# Designing a minibinder for a beta-adaptin appendage domain

The target is a beta-adaptin appendage C-terminal subdomain domain-containing protein from Protostomia.

Target sequence: MADIFGGIKMSDLSGDTGFFVPPATVLLEASRGKGLEIRGTFSRKTATAQVFMELTLTNNALTPMSGFAIQFNKNSFGLVPAQALNVPTPLMPHQSVNVSLPLATTGPVMKMVPLMNLQIAVKNNIDVFYFATLVPMHILFVEDGEMDKRVFLATWKDIPSQNEQQFTLSPKNLTADACSSKLRQNNVFTIAKRNLDGQDMLYQSMKLTNGIWVLAELKIQPDNPSFIVRLIK

Starting binder: SDEDEEIEEFMEEFFNSGADDFNEYVRERLGDRDADEIFERYWESRQRDEGLSPREIFEEGDEEEREELMELFRDLFEEFLERLFGQ

The two are predicted to dock like this:
């Protein structure tokens, strides 16, 4: 049965049921791909620390497609395909295939604007197709992002104010334990929990693939959970 | 080289043009030039490792650039949380 847009199948692209896989989007329209449509998203398998681009390629042309290749431009986090784009060919007219492309973060880097922009070229026997997408930040949270508690406490108080930002989420029905558990499934680790005057506060750490630490304080409020985020150089 | 710079400018013009047929775009503007060769040289140049570490590109900048980076991280993290807990 064909996917229904709107994220009904949020767990069907991953073997890790807790790591958030964003709904797939159209990366290349068939009209711009001379019949080739590409839909995609990103996933992370935390058990093996693997990052993937999950692609669906559809041939809307009248002729078979073959000779697929993919490349990424330099990007902010050094994302690069870890292997060739392996499309079972020929991709026949009206055929769709799903391809899980493993990624590495060891590629050449260049600071992009917007920061998470990823420029991609896909080639087949017909032409080269260029498109871009925004990489969801959380696929870059690594599994060893749980900071030692003593280091966390010392670091939190020493971070300069210019490295601090604050925001409030839209109203949510959040409990501290549910929030902590769901965030941990996405490599955001609760280091400490405190309760001040009936308000739960979670202190959290995460580490990006480039080694940058991000620390957070979550204040659980009835209507408006708020975060203070601090970036460590 | 001058030719590598010319290829980069050509490819950026193509990407910004809205054209959807690269082979035709090359033929119309560069005649008999091999479109596959242009593509391969462009992407090869964009793959060149200049020795920068992933961390170094984020450690550059003055106070204003650091504040902009922090605002970007805030926006990205906020978006992630809204999507995660809105599911």
């Amino acid at each position: 049965m064909a996917d229904i847009f709107g994220g009904i199948k949020m767990s069907d692209l991953s073997g890790d049921t807790g790591f958030f896989v964003p709904p797939a989007t159209v990366l290349l329209e068939a009209s711009r791909g001379k019949g080739l449509e590409i839909r995609g998203t990103f996933s992370r398998k935390t058990a093996t620390a693997q990052v993937f681009m999950e692609l669906t390629l559809t041939n809307n042309a009248l002729t078979p497609m073959s000779g697929f290749a993919i490349q990424f431009n330099k990007n902010s986090f050094g994302l690069v395909p870890a292997q060739a784009l392996n499309v079972p060919t020929p991709l026949m007219p009206h055929q769709s295939v799903n391809v899980s492309l493993p990624l590495a973060t060891t590629g050449p880097v260049m600071k992009m604007v917007p920061l998470m922009n990823l420029q991609i070229a896909v080639k087949n026997n017909i032409d080269v197709f260029y498109f871009a997408t925004l990489v969801p930040m959380h696929i870059l949270f690594v599994e060893d992002g749980e900071m030692d508690k003593r280091v966390f406490l010392a670091t939190w108080k020493d971070i300069p104010s210019q490295n601090e930002q604050q925001f409030t989420l839209s109203p949510k029905n959040l409990t501290a334990d549910a929030c902590s558990s769901k965030l941990r499934q996405n490599n955001v680790f609760t280091i400490a929990k405190r309760n001040l005057d009936g308000q739960d506060m979670l202190y959290q750490s995460m580490k990006l693939t480039n080694g940058i630490w991000v620390l957070a304080e979550l204040k659980i409020q009835p209507d408006n959970p708020s975060f203070i985020v601090r970036l460590i150089k | 080289s001058d030719e590598d710079e010319e290829i980069e400018e050509f490819m950026e013009e193509f990407f910004n043009s809205g054209a959807d047929d690269f082979n035709e775009y090359v033929r119309e503007r560069l005649g008999d030039r091999d479109a596959d060769e242009i593509f391969e040289r462009y992407w090869e140049s964009r793959q060149r490792d200049e020795g920068l570490s992933p961390r170094e590109i984020f450690e550059e900048g003055d106070e204003e650039e650091r504040e902009e980076l922090m605002e970007l991280f805030r926006d990205l993290f906020e978006e992630f949380l809204e999507r995660l807990f809105g599911q």

All structures and outcomes here are computed, not measured, with each effect inferred by comparing predicted interfaces.

## Variant 1: F to M at position 58, F to K at position 77

What follows from replacing these aromatic residues in binder helices 4 and 5?

Result: Predicted binding is much weaker, and the starting design stays. Binder F58 originally rests on target F77, L115 and I212, and binder F77 on target F141, F167, M206, F227 and V229. The variant cannot be placed reliably. A charged lysine probably suits that hydrophobic patch poorly, though either mutation could be responsible.

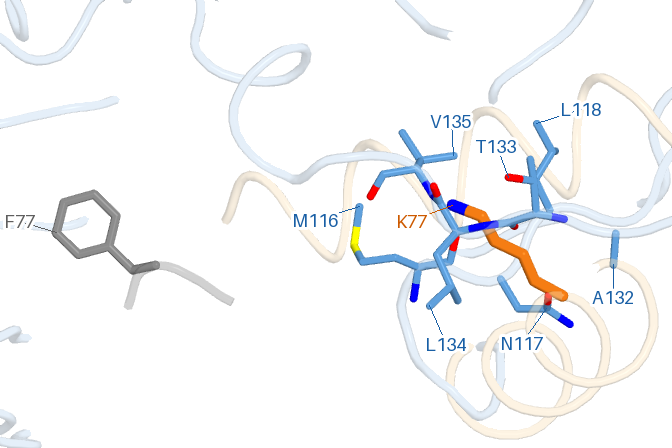
F to K at position 77, overlaid on the earlier pose near target M116, L118 and L134, with the old side chain gray, the new orange and target residues blue. These views use one predicted model apiece and draw its polar contacts as dashes; a bond that most other predictions lack is treated as absent in the text.

## Variant 2: E to D at position 71

How does a shorter acidic side chain in helix 5 fare?

Result: The calculation disfavors it, so it is dropped. Binder E71 only grazes target Q165, yet with D71 the binding arrangement becomes uncertain. So faint a contact does not explain the outcome.

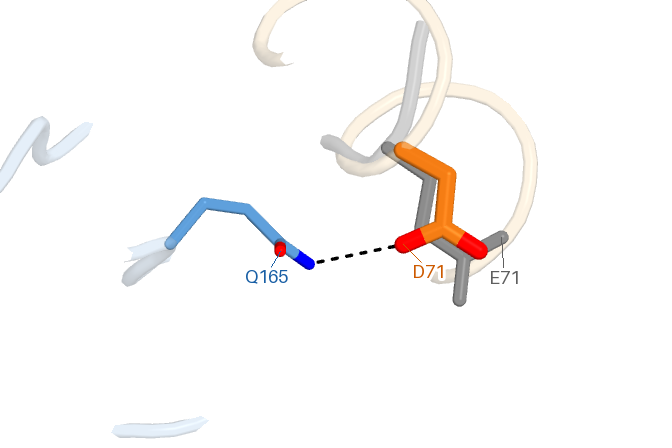
E to D at position 71, beside target Q165.

## Variant 3: F to S at position 22, P to M at position 54

What happens with serine in a binder loop and methionine in helix 4?

Result: Predicted affinity is much higher, making this the best design so far. Binder F22 has no stable contact, while S22 brushes target S31 and R32. Binder P54 lies against target V109 and N210, whereas the longer M54 reaches hydrophobic I212. Binder F15 also gains target Q119 and F131, and binder Y42 hydrogen-bonds to Q119. Better packing may contribute, but neither mutation is tested alone.

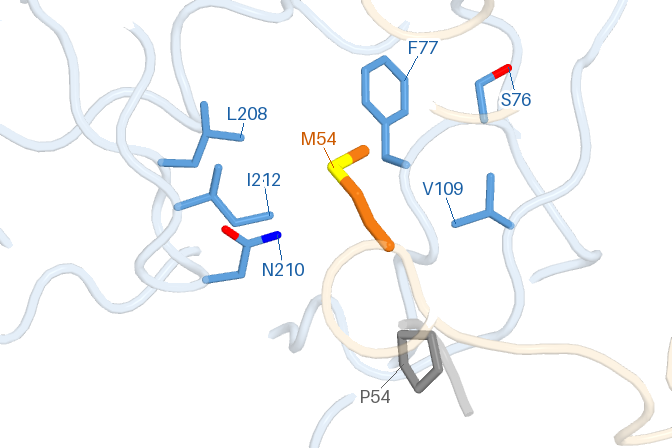
P to M at position 54 near target V109, N210 and I212, with the old binder overlaid on the new pose.

## Variant 4: F to W at position 15, W to F at position 43

What comes of a larger ring in helix 1 and a smaller one in helix 3?

Result: The variant comes out behind in the prediction and is set aside. The binder shifts, and W15 loses the hold F15 has on target Q119, Y130, F131 and A132. Binder W43 hydrogen-bonds to target Q71 and packs against a patch including N73, I120 and Y130, but F43 keeps only N73.

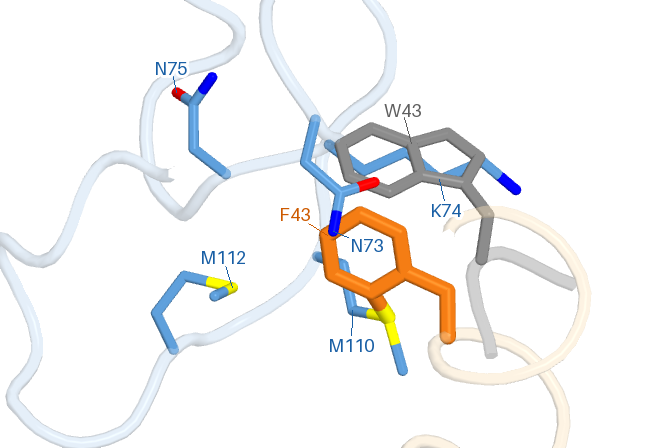
W to F at position 43 near target N73 and K74, with the old binder overlaid on the new pose.

## Variant 5: F to W at positions 15 and 58, E to K at position 40, E to N at position 78

How do these mutations, spread over helices 1, 3, 4 and 5, act together?

Result: Predicted binding is stronger, and all four carry forward. In a shifted pose, binder W15 retains target A132 and trades its other partners for P114, N117, T133 and L134. Binder K40 packs against target Y130, which E40 only skims. Binder W58 keeps most of F58's partners, including target L231 and K233, and N78 touches target F167 as E78 does. A new salt bridge joins binder D36 to target R32. The gain belongs to the combination.

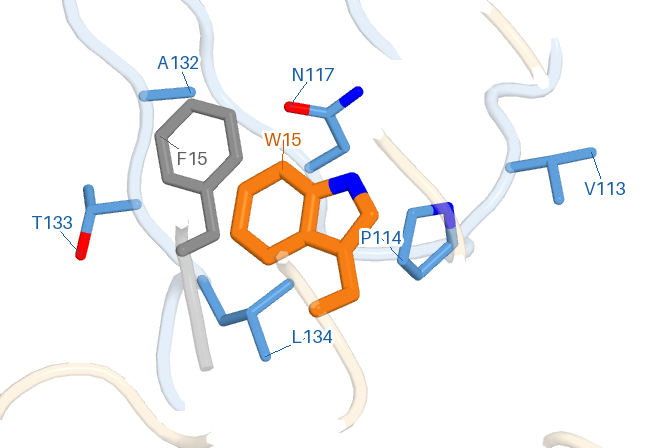
F to W at position 15 near target P114, T133 and L134, with the old binder overlaid on the new pose.

## Variant 6: R to I at position 74, F to M at position 80

What do aliphatic side chains do at these helix 5 positions?

Result: They are predicted to impair binding and are not kept. Binder I74 still touches target Q165 and F167 but cannot make arginine's hydrogen bond to Q165. Binder M80 keeps target F141 while exchanging H138 and N186 for M137 and V188. The binder also moves, loosening W15's contacts, so the cause may be shared.

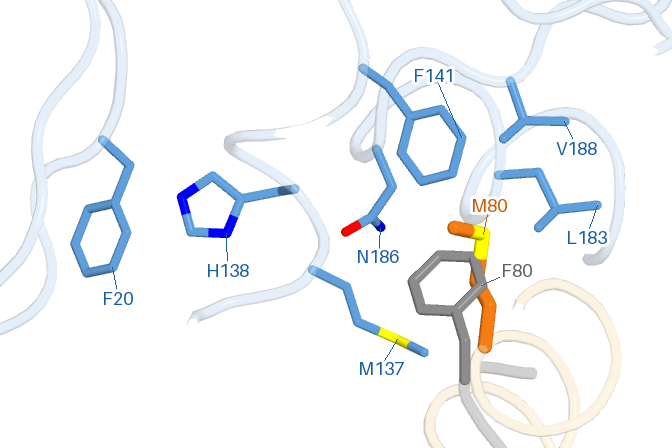
F to M at position 80, among target M137, H138, F141 and N186.

## Variant 7: F to Y at position 39, E to W at position 68, M to F at position 70, E to P at position 82

What is the effect of one mutation in helix 3 and three in helix 5?

Result: Predicted affinity is far lower, and variant 5 remains the best design so far. Binder Y39 loses target F131, W68 gains V113, and F70 keeps most of methionine's partners. Binder P82 touches target P171 but gives up E82's hydrogen bonds to S170 and salt bridge with K172. Losing these polar links is a plausible cause, and proline may also distort the helix.

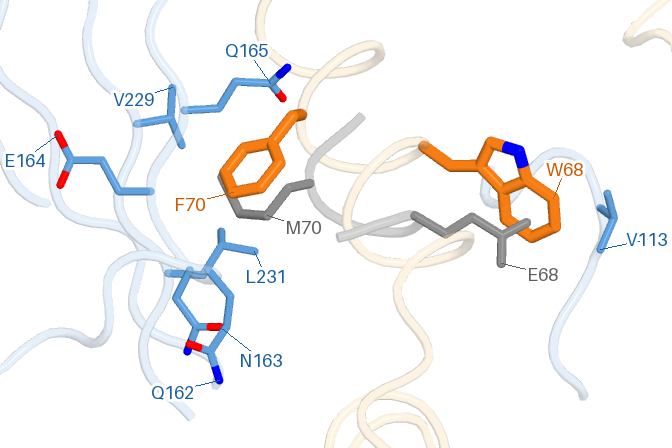
M to F at position 70 and E to W at position 68 near target V113, Q165 and L231, with the old binder overlaid on the new pose.

## Variant 8: R to H at position 55, E to H at position 67, L to Y at positions 69 and 76

How does the design respond to polar rings in helices 4 and 5?

Result: The calculation strongly disfavors the set, which is discarded. Binder H55 loses arginine's hydrogen bond to the target N210 backbone, although H67 gains one to the Q162 backbone. Binder Y69 touches target L115 instead of K111. Binder Y76 keeps leucine's partners, target L115, M116 and M137, where a hydroxyl may fit poorly. No single cause is isolated.

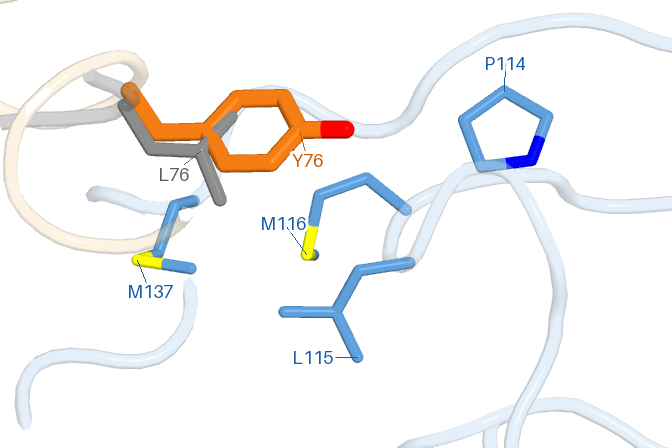
L to Y at position 76, against target L115, M116 and M137.

## Variant 9: G to R at position 51

What happens when a glycine in the loop before helix 4 gains a long side chain?

Result: Predicted binding is much weaker, so glycine stays. Binder R51 packs against target M110, which G51 hardly reaches, but binder Y42 loses a backbone hydrogen bond with target Q119, and binder L76 leaves target L115. The loop may need a backbone shape that glycine adopts more easily.

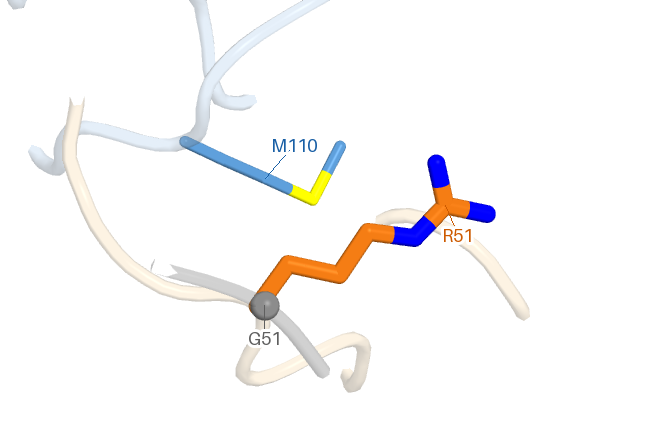
G to R at position 51, beside target M110.

## Variant 10: E to G at position 50

And what if the neighboring loop residue loses its side chain?

Result: This variant falls far behind in the prediction and is dropped. Both binder E50 and G50 merely brush target M110, so local contacts offer no explanation. Elsewhere, binder W15 loses target T133 and binder R55 loses target I212, perhaps because the loop is more flexible.

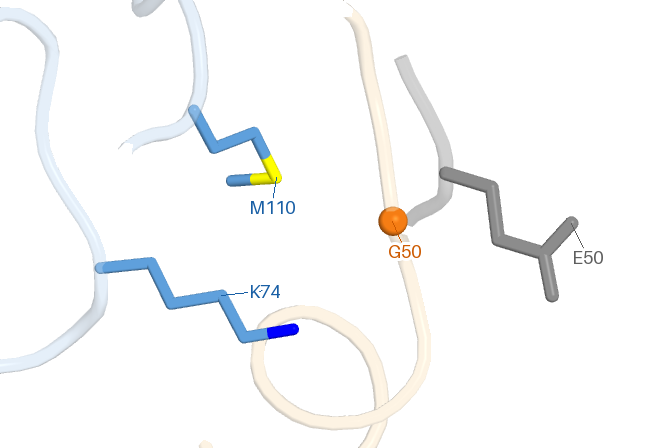
E to G at position 50, near target K74 and M110.

## Variant 11: E to D at position 67, F to I at position 80

How do two smaller side chains in helix 5 fare?

Result: Predicted affinity drops sharply, and neither is kept. Binder D67 loses a marginal contact with target Q165. Binder I80 keeps target H138 and gains F20, but leaves F141 and N186 as the pose shifts. Together with variant 6, this suggests that a flat ring suits position 80, though both variants carry a second mutation.

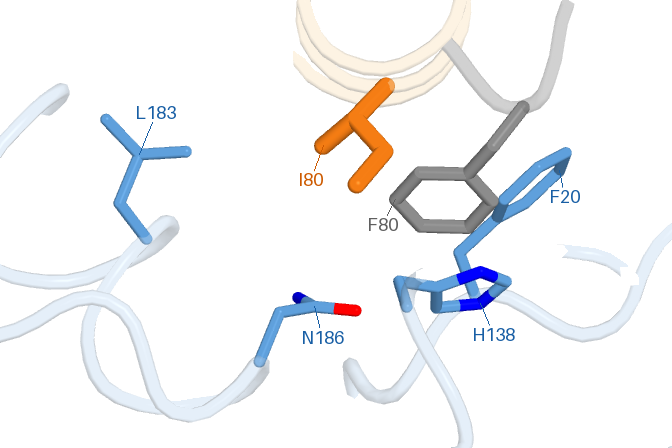
F to I at position 80 near target F20, H138 and N186, with the old binder overlaid on the new pose.

## Variant 12: W to F at position 58

What does restoring the original helix 4 residue do?

Result: It is predicted to impair binding greatly, so tryptophan stays. Binder F58 retains target L231, I232 and K233 but loses N163. Further away, binder W15 loses target T133 and L134, and binder Y42 loses its hydrogen bond to target N117. This lone mutation shows that W58 matters in this design's prediction, possibly because its larger ring steadies the whole binder.

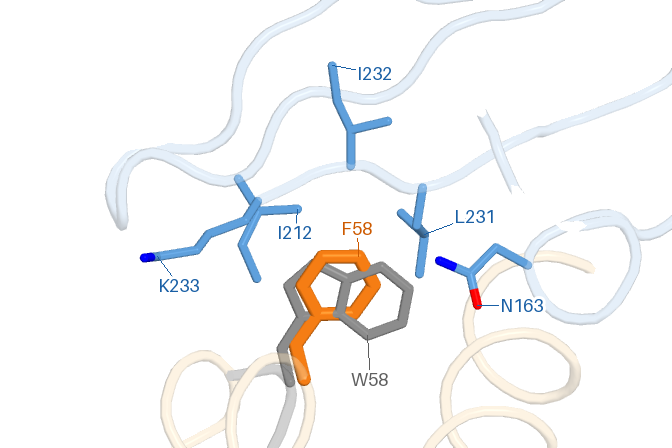
W to F at position 58, near target N163, L231, I232 and K233.

## Variant 13: K to L at position 40, Y to M at position 42, F to L at position 77, E to G at position 82

What follows from two mutations each in helices 3 and 5?

Result: Predicted binding is far weaker, and the best design so far is unchanged. The pose shifts, with binder L40 losing target Y130 and M42 losing tyrosine's hydrogen bonds to N117 and Q119. Binder L77 keeps only target V229 from its hydrophobic patch, and G82 has no side chain to reach target S170 or K172. Any of these losses could contribute.

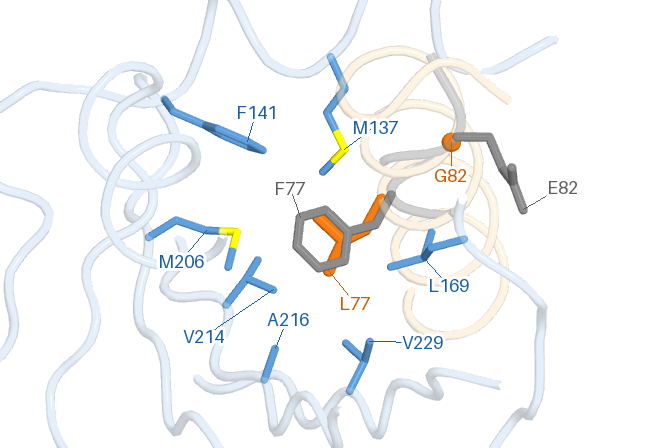
F to L at position 77 and E to G at position 82, near target F141, L169 and V229.

## Variant 14: W to K at position 43, G to L at position 86

What happens with lysine in helix 3 and leucine near the binder's C-terminus?

Result: The pair is heavily disfavored by the calculation and left behind. The binder moves, and K43 holds none of tryptophan's partners, including target F72, I120, A121 and Y130. Binder L86 loses only glycine's faint contact with target K172. The missing ring at position 43 therefore seems the likelier cause.

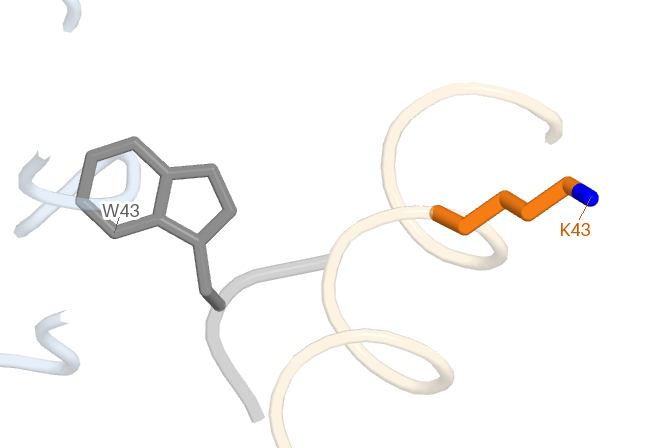
W to K at position 43, with the old binder overlaid on the new pose and no target residue close enough to draw.

## Variant 15: W to F at position 43

How does this helix 3 mutation from variant 4 behave in the present design?

Result: Predicted affinity is higher, giving a new best design so far. Binder F43 keeps all of tryptophan's partners except target F72, along with the backbone hydrogen bond with N73, and binder M54 gains target S76. These small differences do not clearly explain the gain. Variant 4 also pairs W15 with F43, so the other mutations from variant 5 appear to influence how that pair fits.

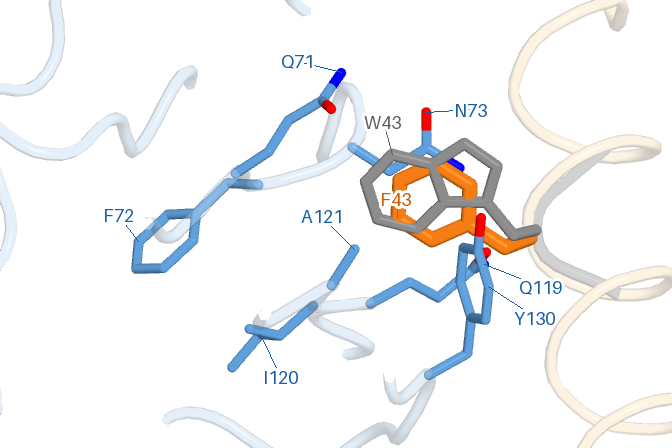
W to F at position 43, among target Q71, N73, I120 and Y130.

## Variant 16: R to M at position 55

What does an uncharged side chain do at this helix 4 position?

Result: The variant comes out far behind in the prediction, and arginine stays. Binder M55 packs against target I212 and K233 but loses R55's hydrogen bond to the N210 backbone. Histidine loses the same bond in variant 8, suggesting that this site prefers a long hydrogen-bond donor.

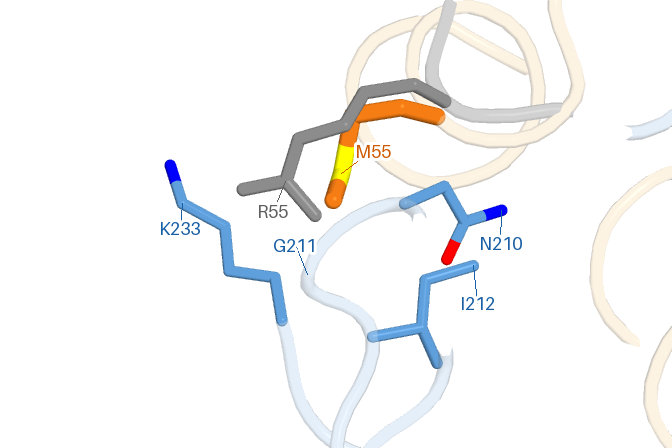
R to M at position 55, near target N210, I212 and K233.

## The final design

Variant 15 is the best overall, with a confidently modelled interface and much stronger predicted binding than the start. It combines the mutations of variants 3, 5 and 15.

Final binder: SDEDEEIEEFMEEFWNSGADDSNEYVRERLGDRDADEIFKRYFESRQRDEGLSMREIWEEGDEEEREELMELFRDLFNEFLERLFGQ

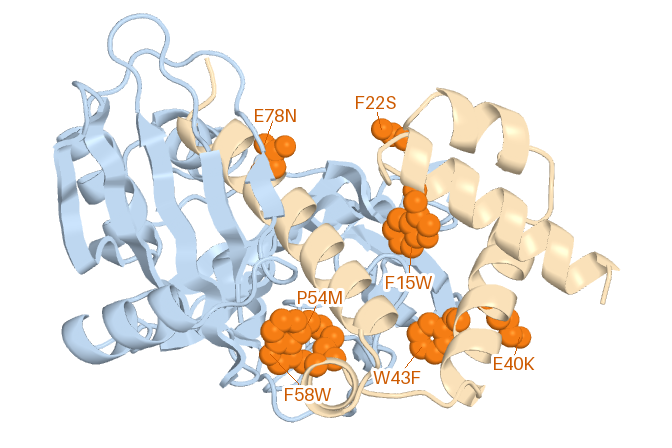
The whole final complex, with the target pale blue, the binder pale orange and side chains that differ from the start as orange spheres.

## What this target wants from a binder

The predictions favor aromatic side chains along a broad interface. Binder W58 lies against target I212 and K233, and F43 against target I120, A121 and Y130; both choices are supported by single mutations. Binder W15 covers target P114 and L134, and M54 meets target F77 and L115, though these arrive alongside other mutations. In helix 5, binder L76, F77 and F80 cover a largely hydrophobic surface that includes target M137, F141 and F167. Binder F73 and F85 add packing but are never varied.

The favored designs also keep polar links from binder R55 to the target N210 backbone, Y42 to target N117, R74 to target Q165, and E82 to target S170 and K172. Only R55 is tested alone.

The calculations argue against lysine at binder positions 43 and 77, and nonaromatic residues at 77 and 80, although that evidence comes from combined mutations. They also favor leaving binder E50, G51 and E71 in place, even though these hardly touch the target.